# Nanobody mutations at the interface with a bacterial thioredoxin-like fold protein

The target was a bacterial thioredoxin-like fold domain-containing protein.

Target sequence: MLSIKVLGPGCANCRKLEEVAREAVAATGVEAEIFKVTDMQQIIAYDVLKTPGLVINEKLVSSGRIPTPVSVAEWIRAAG

Starting nanobody, numbered sequentially rather than by an antibody scheme: EVQVVESGGGLVQPGGSLRLSCAASGFSFSETYYLMAWYRQAPGNQHERVAIIFNSGITDYRDSVKGRFTISRDNAKNTGYLQMNSLKSEDTAVYYCATTLYTLGTRIEANRYWGQGTQVTVSS

The predicted pose of the binder on its target:
């Protein structure tokens, strides 16, 4: 089961990143769970300097931007 | 019961055009999170994805078809399309539509549905 975390305080960009992550999971067919992390102490623990952040299997793969679902799907396949 | 049916294949000369359709039933495009992709397979080859359209409307294409193929959808008709222009002999294949339905929530549940395929032959 792949673990995906969307890091951020719940802003519009964070919600958009969540949608992108769901699209990417669906495109790959990998079983995954998506978590929203809004607690700032937990967010800082991933060394994220700019939200939204995207974490796949505890590795920060993106910060401060909203990647394409194509890119996220590639990262998901690499992690699985 | 979710079903997906392709149509629109046929025989066409090089440089010609075809429009493939992917009709879906058993769910509503307007009420369901989904993505749709077109795959193709020539005899003796592995299948390959040629185009995808995401629930958001973002599209992506295989490099060999960029600029010639356009994927689109009409949610009111529960139908997706692949417009194929400037066809070449290497585009000859059986084309398959795949529709993936997925849910919201912490755990992503996604189900993929394939059609039967439609033959596209590009020959003089």

All structures and outcomes here were computed, and none was measured.

## CDR3 and CDR1 beside the target helix

The first variant, Leu104Phe+Arg112Gly, altered the binder's CDR3. In the starting design, which served as the initial reference, Leu104 grazed target Arg22, and Arg112 formed a hydrogen bond to the backbone of target Ala27. The variant's predicted affinity for the target decreased sharply. It could not be placed reliably on the target, so no new contacts could be assigned. The bulkier ring, the removal of a hydrogen-bonding side chain or the flexibility of glycine might each have contributed. Neither mutation was kept.

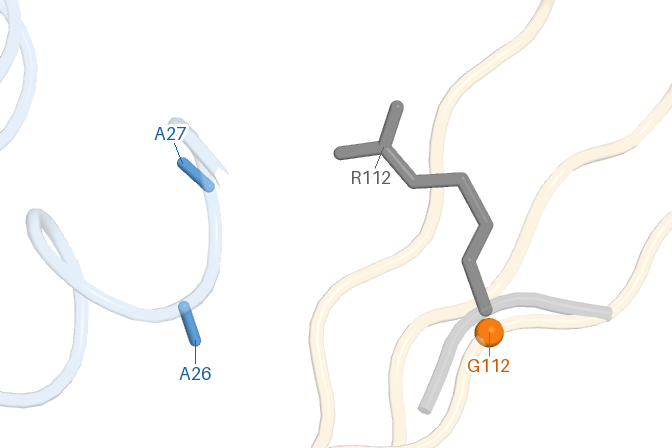
Arg112Gly near target Ala26 and Ala27, overlaid on the reference pose, with the old side chain in gray, the new residue in orange and target residues in blue. Only one of the repeated predictions is pictured each time, with dashes for its possible hydrogen bonds; the text follows the consensus of the predictions, so the two can differ.

Leu35Tyr+Ala110Asp changed one residue in CDR1 and one in CDR3. Leu35 had rested against target Ala26 and Ala27, and Ala110 against Ala26. This variant was predicted to perform far worse than the reference and was dropped. No dependable binding pose emerged. These helical alanines offer a small nonpolar surface, which tyrosine may have crowded and which could not compensate a buried aspartate for its lost water. The two effects were not separated.

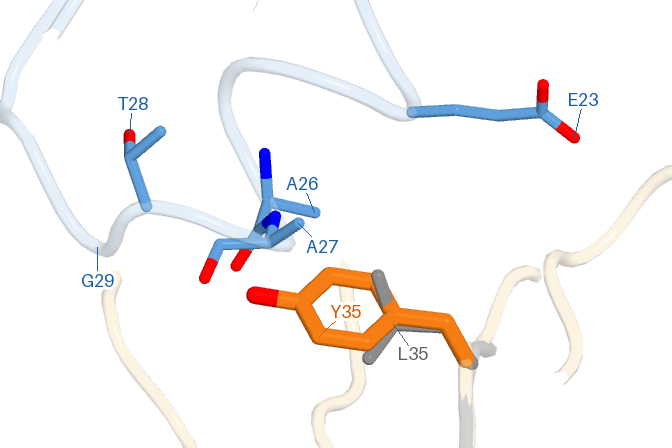
Leu35Tyr, overlaid on the reference pose, beside target Glu23, Ala26, Ala27, Thr28 and Gly29.

Ile108Tyr replaced a CDR3 residue that nestled among target Arg22, Val25 and Ile34 and paired its backbone with that of target Ala32. In silico, affinity declined steeply relative to the reference, and Ile108 was retained. The variant's position on the target was uncertain. Isoleucine had occupied a spot between the helix and a neighbouring strand, which was probably too confined for a long aromatic side chain with a polar tip.

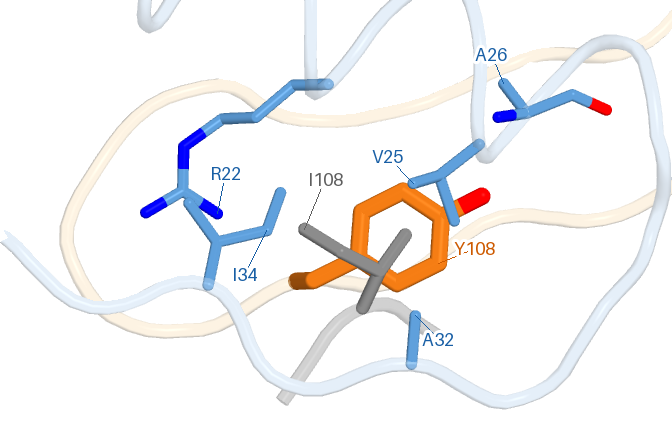
Ile108Tyr with target Arg22, Val25, Ala26, Ala32 and Ile34.

Leu104Gly+Asn111Lys removed the side chain that brushed target Arg22 and replaced a CDR3 asparagine that had no lasting target contact. In a word, the predicted result was better, and the variant became the reference. Gly104 still only skimmed Arg22, Lys111 found no steady partner, and binder Thr106 lost its contact with target Glu33, so the contacts did not explain the gain. Glycine may have eased a turn in the loop, or the added positive charge may have suited the target's glutamates.

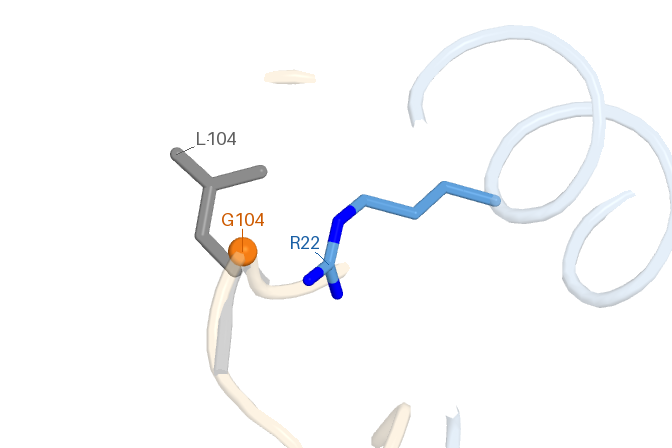
Leu104Gly beside target Arg22.

## CDR1 and the aromatic contact in CDR2

Met36Leu+Phe54Tyr paired two conservative mutations. Met36 in CDR1 had no consistent contact with the target, whereas Phe54 in CDR2 lay against a helical surface that included target Glu23, Pro69 and Val70. The variant showed greatly reduced predicted binding and was set aside. Without a reliable pose, the cause remained open: leucine might have disturbed the nanobody's own packing, or the added hydroxyl might have fitted poorly alongside that change.

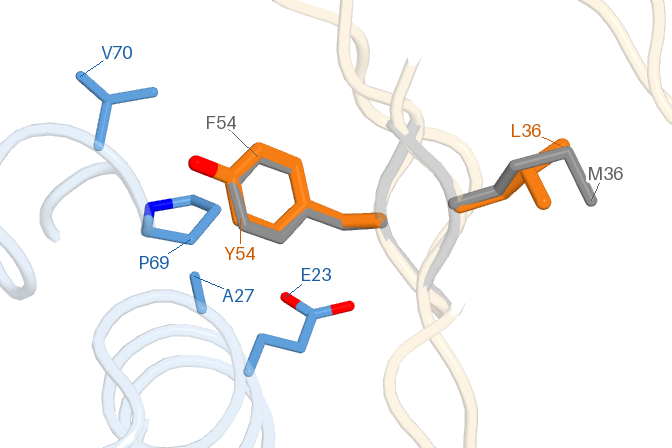
Met36Leu+Phe54Tyr, overlaid on the reference pose, with target Glu23, Ala27, Pro69 and Val70.

Tyr33Arg+Ala110Thr replaced a CDR1 tyrosine that lacked a steady target contact and the CDR3 alanine that touched target Ala26. The pair appeared to leave predicted affinity higher, and both mutations entered the reference. Arg33 formed a salt bridge with target Glu19, although it also lay near the like charge of target Arg22, and Thr110 stayed against Ala26. Elsewhere in the binder, the Thr103 backbone gained a hydrogen bond to Arg22, while Thr100 lost its contact with Ala26 and Arg112 its bond to target Ala27. The salt bridge was a plausible source of the gain, but neither mutation was tested alone.

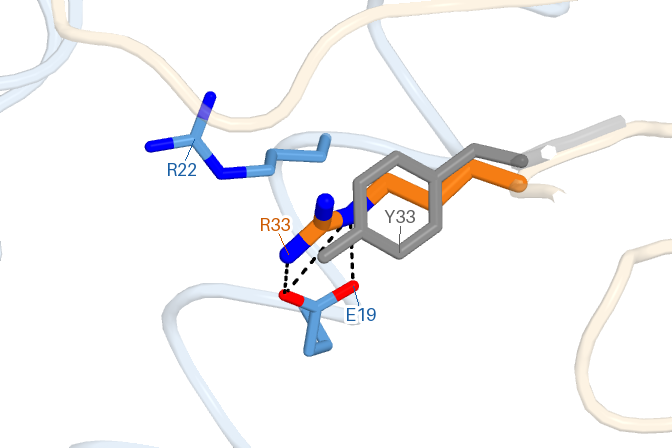
Tyr33Arg with target Glu19 and Arg22.

Phe54Tyr was then made by itself, in a reference where Phe54 contacted target Glu23, Ala27, Pro69 and Val70. Predicted affinity was maintained, and the reference did not change. Tyrosine covered the same residues, although binder Asn55 no longer leaned on Glu23. The site apparently had room for a hydroxyl. This pointed to Met36Leu, or the combination, as the cause of the earlier loss, with the caveat that the reference had changed in between.

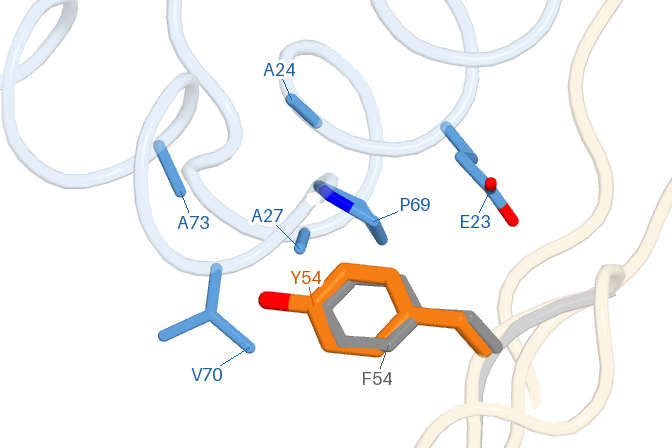
Phe54Tyr among target Glu23, Ala24, Ala27, Pro69, Val70 and Ala73.

## The strand edge and the surroundings of target Glu23

Arg107Lys exchanged one basic residue for another at a CDR3 position that touched target Met1. The variant was predicted to perform on par with the reference, and arginine stayed. Lysine also lay against Met1, which suggested that a long, positively charged side chain sufficed and that arginine's guanidinium group was not specifically required.

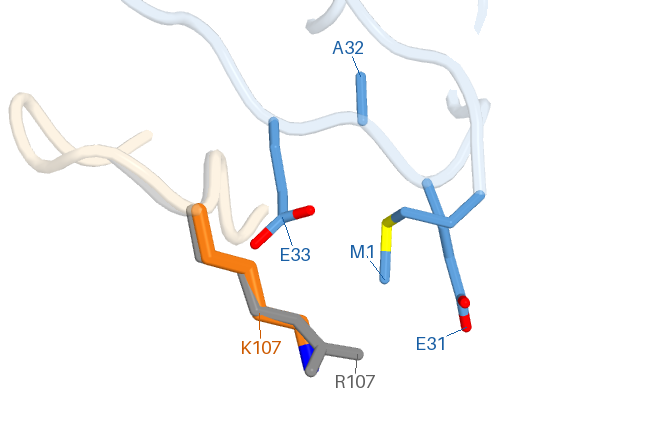
Arg107Lys with target Met1, Glu31, Ala32 and Glu33.

Asn55Lys altered a CDR2 residue that rested on target Glu23 and hydrogen-bonded to it through its own backbone. Computed affinity improved over the reference, and Lys55 was carried forward. The backbone bond persisted while the packing contact disappeared, so no new contact accounted for the improvement. Longer-range attraction between lysine and the acidic face of the helix was one possible reason, although no salt bridge was seen.

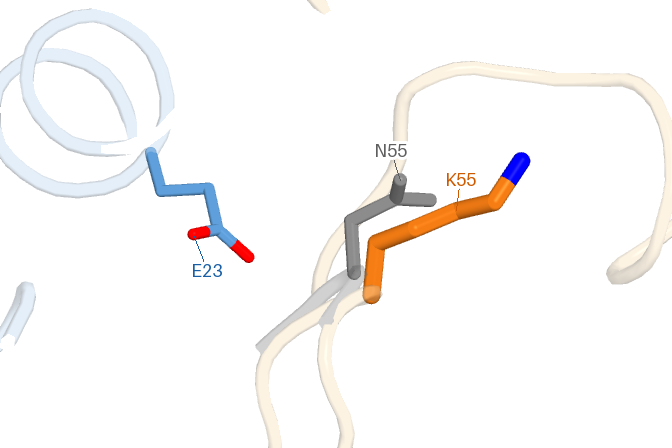
Asn55Lys beside target Glu23.

Ile108Leu substituted an isomer for the isoleucine that sat against target Arg22, Val25 and Ile34 and shared a backbone hydrogen bond with target Ala32. Put briefly, the prediction was much worse, and the mutation was discarded. Leucine touched Arg22, Val25 and target Ala26 but lost both Ile34 and the bond to Ala32. The backbones of binder Thr103 and Gly105 also released Arg22, while binder Thr106 regained contact with target Glu33. Together with the tyrosine result, this suggested that isoleucine's β-branched shape, which favors an extended backbone, held the loop against the target strand in a way that hydrophobicity alone could not.

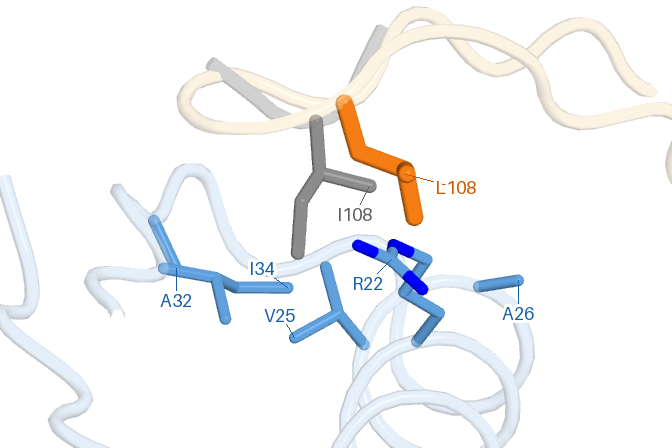
Ile108Leu with target Arg22, Val25, Ala26, Ala32 and Ile34.

Phe54Tyr was repeated with Lys55 now next to it. Phe54 still lay against target Glu23, Ala27, Pro69 and Val70. The variant showed essentially unchanged binding in the prediction, and phenylalanine remained in the reference. Tyrosine reproduced those contacts, consistent with the ring doing the work and the hydroxyl adding little.

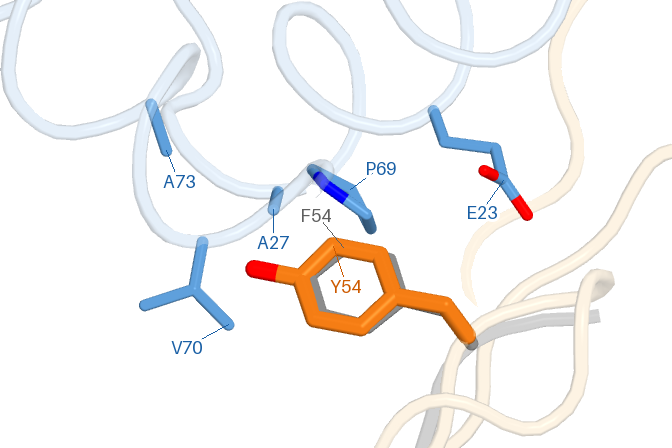
Phe54Tyr with target Glu23, Ala27, Pro69, Val70 and Ala73.

## Loop contacts around target Arg22 and Glu23

Thr103Tyr changed a CDR3 residue whose backbone was hydrogen-bonded to target Arg22. The mutation seemed to leave modelled affinity lower and was not adopted. Tyr103 made no lasting target contact, although binder Tyr102 gained a hydrogen bond to target Glu19 and binder Thr106 touched target Glu33. The larger residue probably rearranged the loop, trading a useful backbone bond for contacts that did not make up for it.

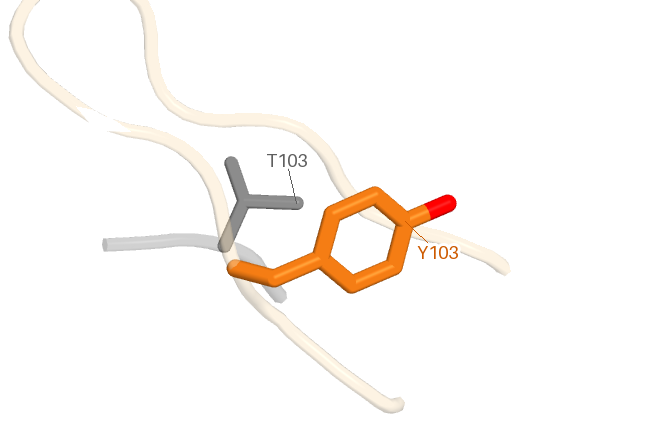
Thr103Tyr, with no target residue near enough to be drawn.

Phe54Trp enlarged the CDR2 ring that spanned target Glu23, Ala27, Pro69 and Val70. Predicted affinity decreased greatly, so Phe54 was kept. Tryptophan preserved these contacts and also reached target Ala24. However, binder Ser56 lost its backbone and side-chain hydrogen bonds to Glu23, and framework Arg49 lost a bond to the backbone of Ala27. A site that accepted phenylalanine or tyrosine was probably wedged apart by the indole, which added packing at the expense of nearby polar contacts.

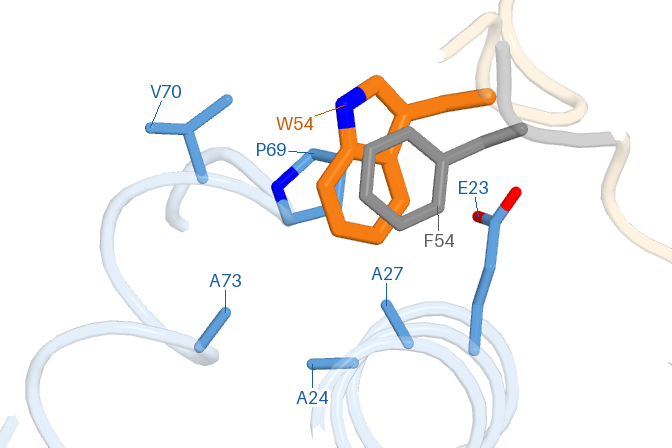
Phe54Trp among target Glu23, Ala24, Ala27, Pro69, Val70 and Ala73.

## The CDR3 turn and the CDR2 rim

Gly104Lys+Thr106Ile changed two CDR3 residues. By this stage the Gly104 backbone formed a hydrogen bond to target Arg22, while Thr106 paired with the backbone of target Ile34 and leaned on target Phe35. The variant was predicted to perform worse than the reference and was not retained. Both new residues kept the same contacts, leaving the decline unexplained by them. Lysine might have restricted the turn or been repelled by Arg22, or isoleucine might have suited the strand edge less well than threonine.

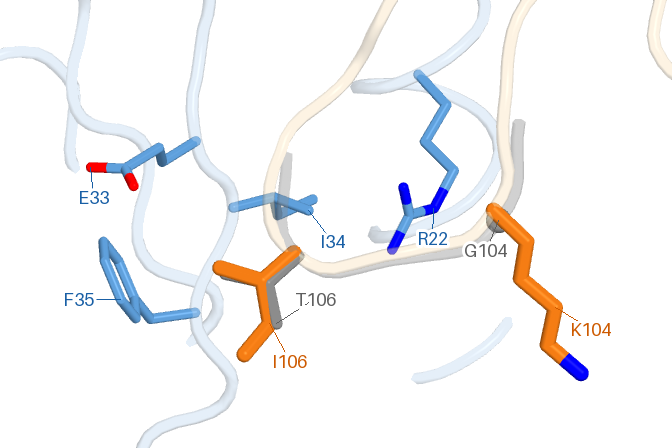
Gly104Lys+Thr106Ile with target Arg22, Glu33, Ile34 and Phe35.

Gly104Tyr+Thr106Phe put aromatic rings at the same positions, replacing the glycine bonded to target Arg22 and the threonine engaged with target Ile34 and Phe35. In silico, affinity fell far below that of the reference, which stayed in place. Tyr104 lost the backbone bond and only brushed target Glu18 and Arg22. Phe106 kept threonine's contacts and added target Glu33, and binder Tyr102 bonded to target Glu19. The result fitted a preference for glycine in the turn, although position 104 was never mutated alone.

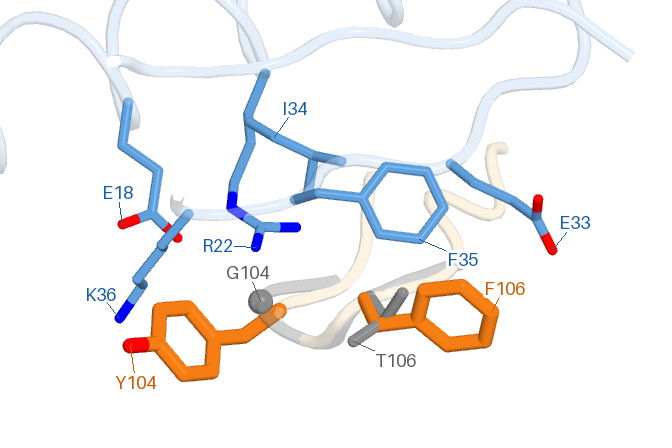
Gly104Tyr+Thr106Phe with target Glu18, Arg22, Glu33, Ile34, Phe35 and Lys36.

Arg107Met placed an uncharged side chain at the CDR3 position that touched target Met1. In short, predicted binding was far worse, and Arg107 was retained. Methionine contacted both Met1 and target Glu33, while binder Arg49 lost its bond to the backbone of target Ala27. Because lysine had been tolerated, positive charge was the likely requirement, perhaps for attraction to nearby target Glu31 and Glu33, although neither basic residue had formed a salt bridge.

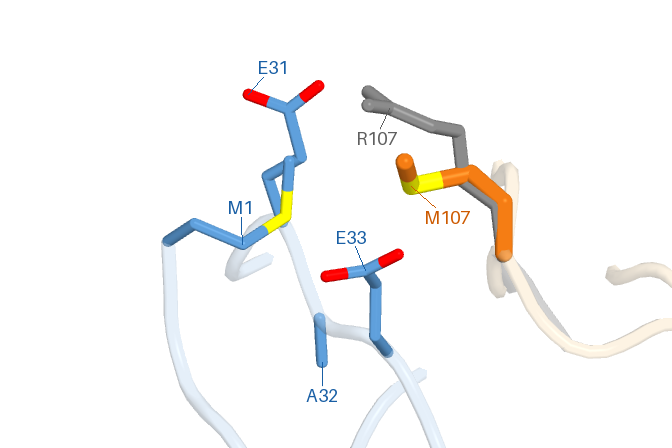
Arg107Met with target Met1, Glu31, Ala32 and Glu33.

Ser56Ile replaced the CDR2 serine that bonded to target Glu23 through both its backbone and its hydroxyl. The mutation appeared to leave predicted affinity lower and was not carried forward. Isoleucine kept the backbone bond and lay against Glu23 and target Pro69, but had no hydroxyl to offer. Nonpolar contact was presumably a poor substitute for a hydrogen bond to a carboxylate.

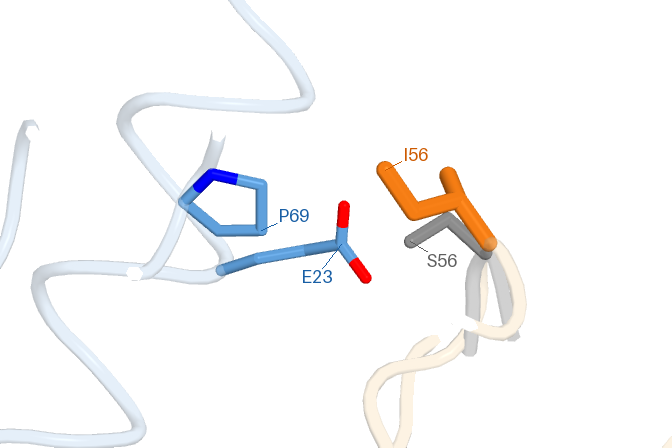
Ser56Ile with target Glu23 and Pro69.

## The interface as a whole

The best design overall carried Tyr33Arg+Asn55Lys+Leu104Gly+Ala110Thr+Asn111Lys. It was predicted to bind far better than the starting nanobody, and its interface was modelled with confidence.

Final sequence: EVQVVESGGGLVQPGGSLRLSCAASGFSFSETRYLMAWYRQAPGNQHERVAIIFKSGITDYRDSVKGRFTISRDNAKNTGYLQMNSLKSEDTAVYYCATTLYTGGTRIETKRYWGQGTQVTVSS

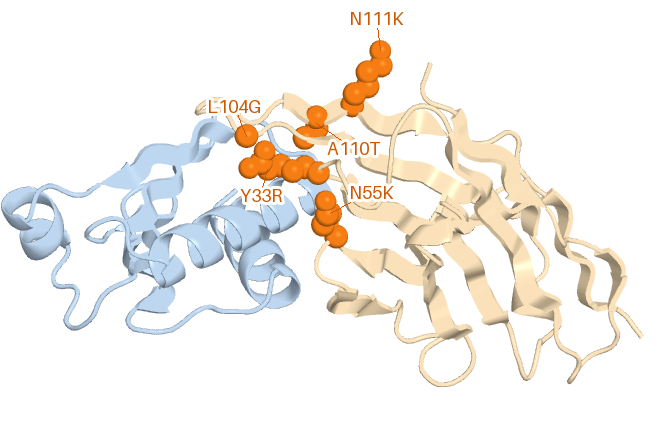
The final complex, with the target in pale blue, the binder in pale orange and side chains that differ from the start as orange spheres.

The predictions favored a binder that gripped the target helix from Glu19 to Ala27 while laying CDR3 along the adjacent strand. In CDR3, they called for isoleucine at 108 against target Arg22, Val25 and Ile34, backbone pairing from positions 106 and 108, and arginine or lysine at 107. The compact Thr103, Gly104 and Gly105 turn presented its backbone to target Arg22. In CDR2, they favored phenylalanine or tyrosine at 54, lysine at 55, and serine at 56 to bond with target Glu23. Binder Leu35 and Thr110 covered the helix's alanine patch, and Arg33 paired with target Glu19. Every adopted variant added positive charge, although only Asn55Lys did so in isolation.

The predictions disfavored reshaping binder Ile108, even to leucine, neutralizing position 107, and introducing tryptophan at 54, isoleucine at 56 or tyrosine at 103. Less direct evidence, from paired mutations, argued against bulky residues in the turn, tyrosine or aspartate facing the alanine patch, and replacing Met36. Extra packing was not predicted to help when it displaced the hydrogen bonds to target Arg22 or Glu23.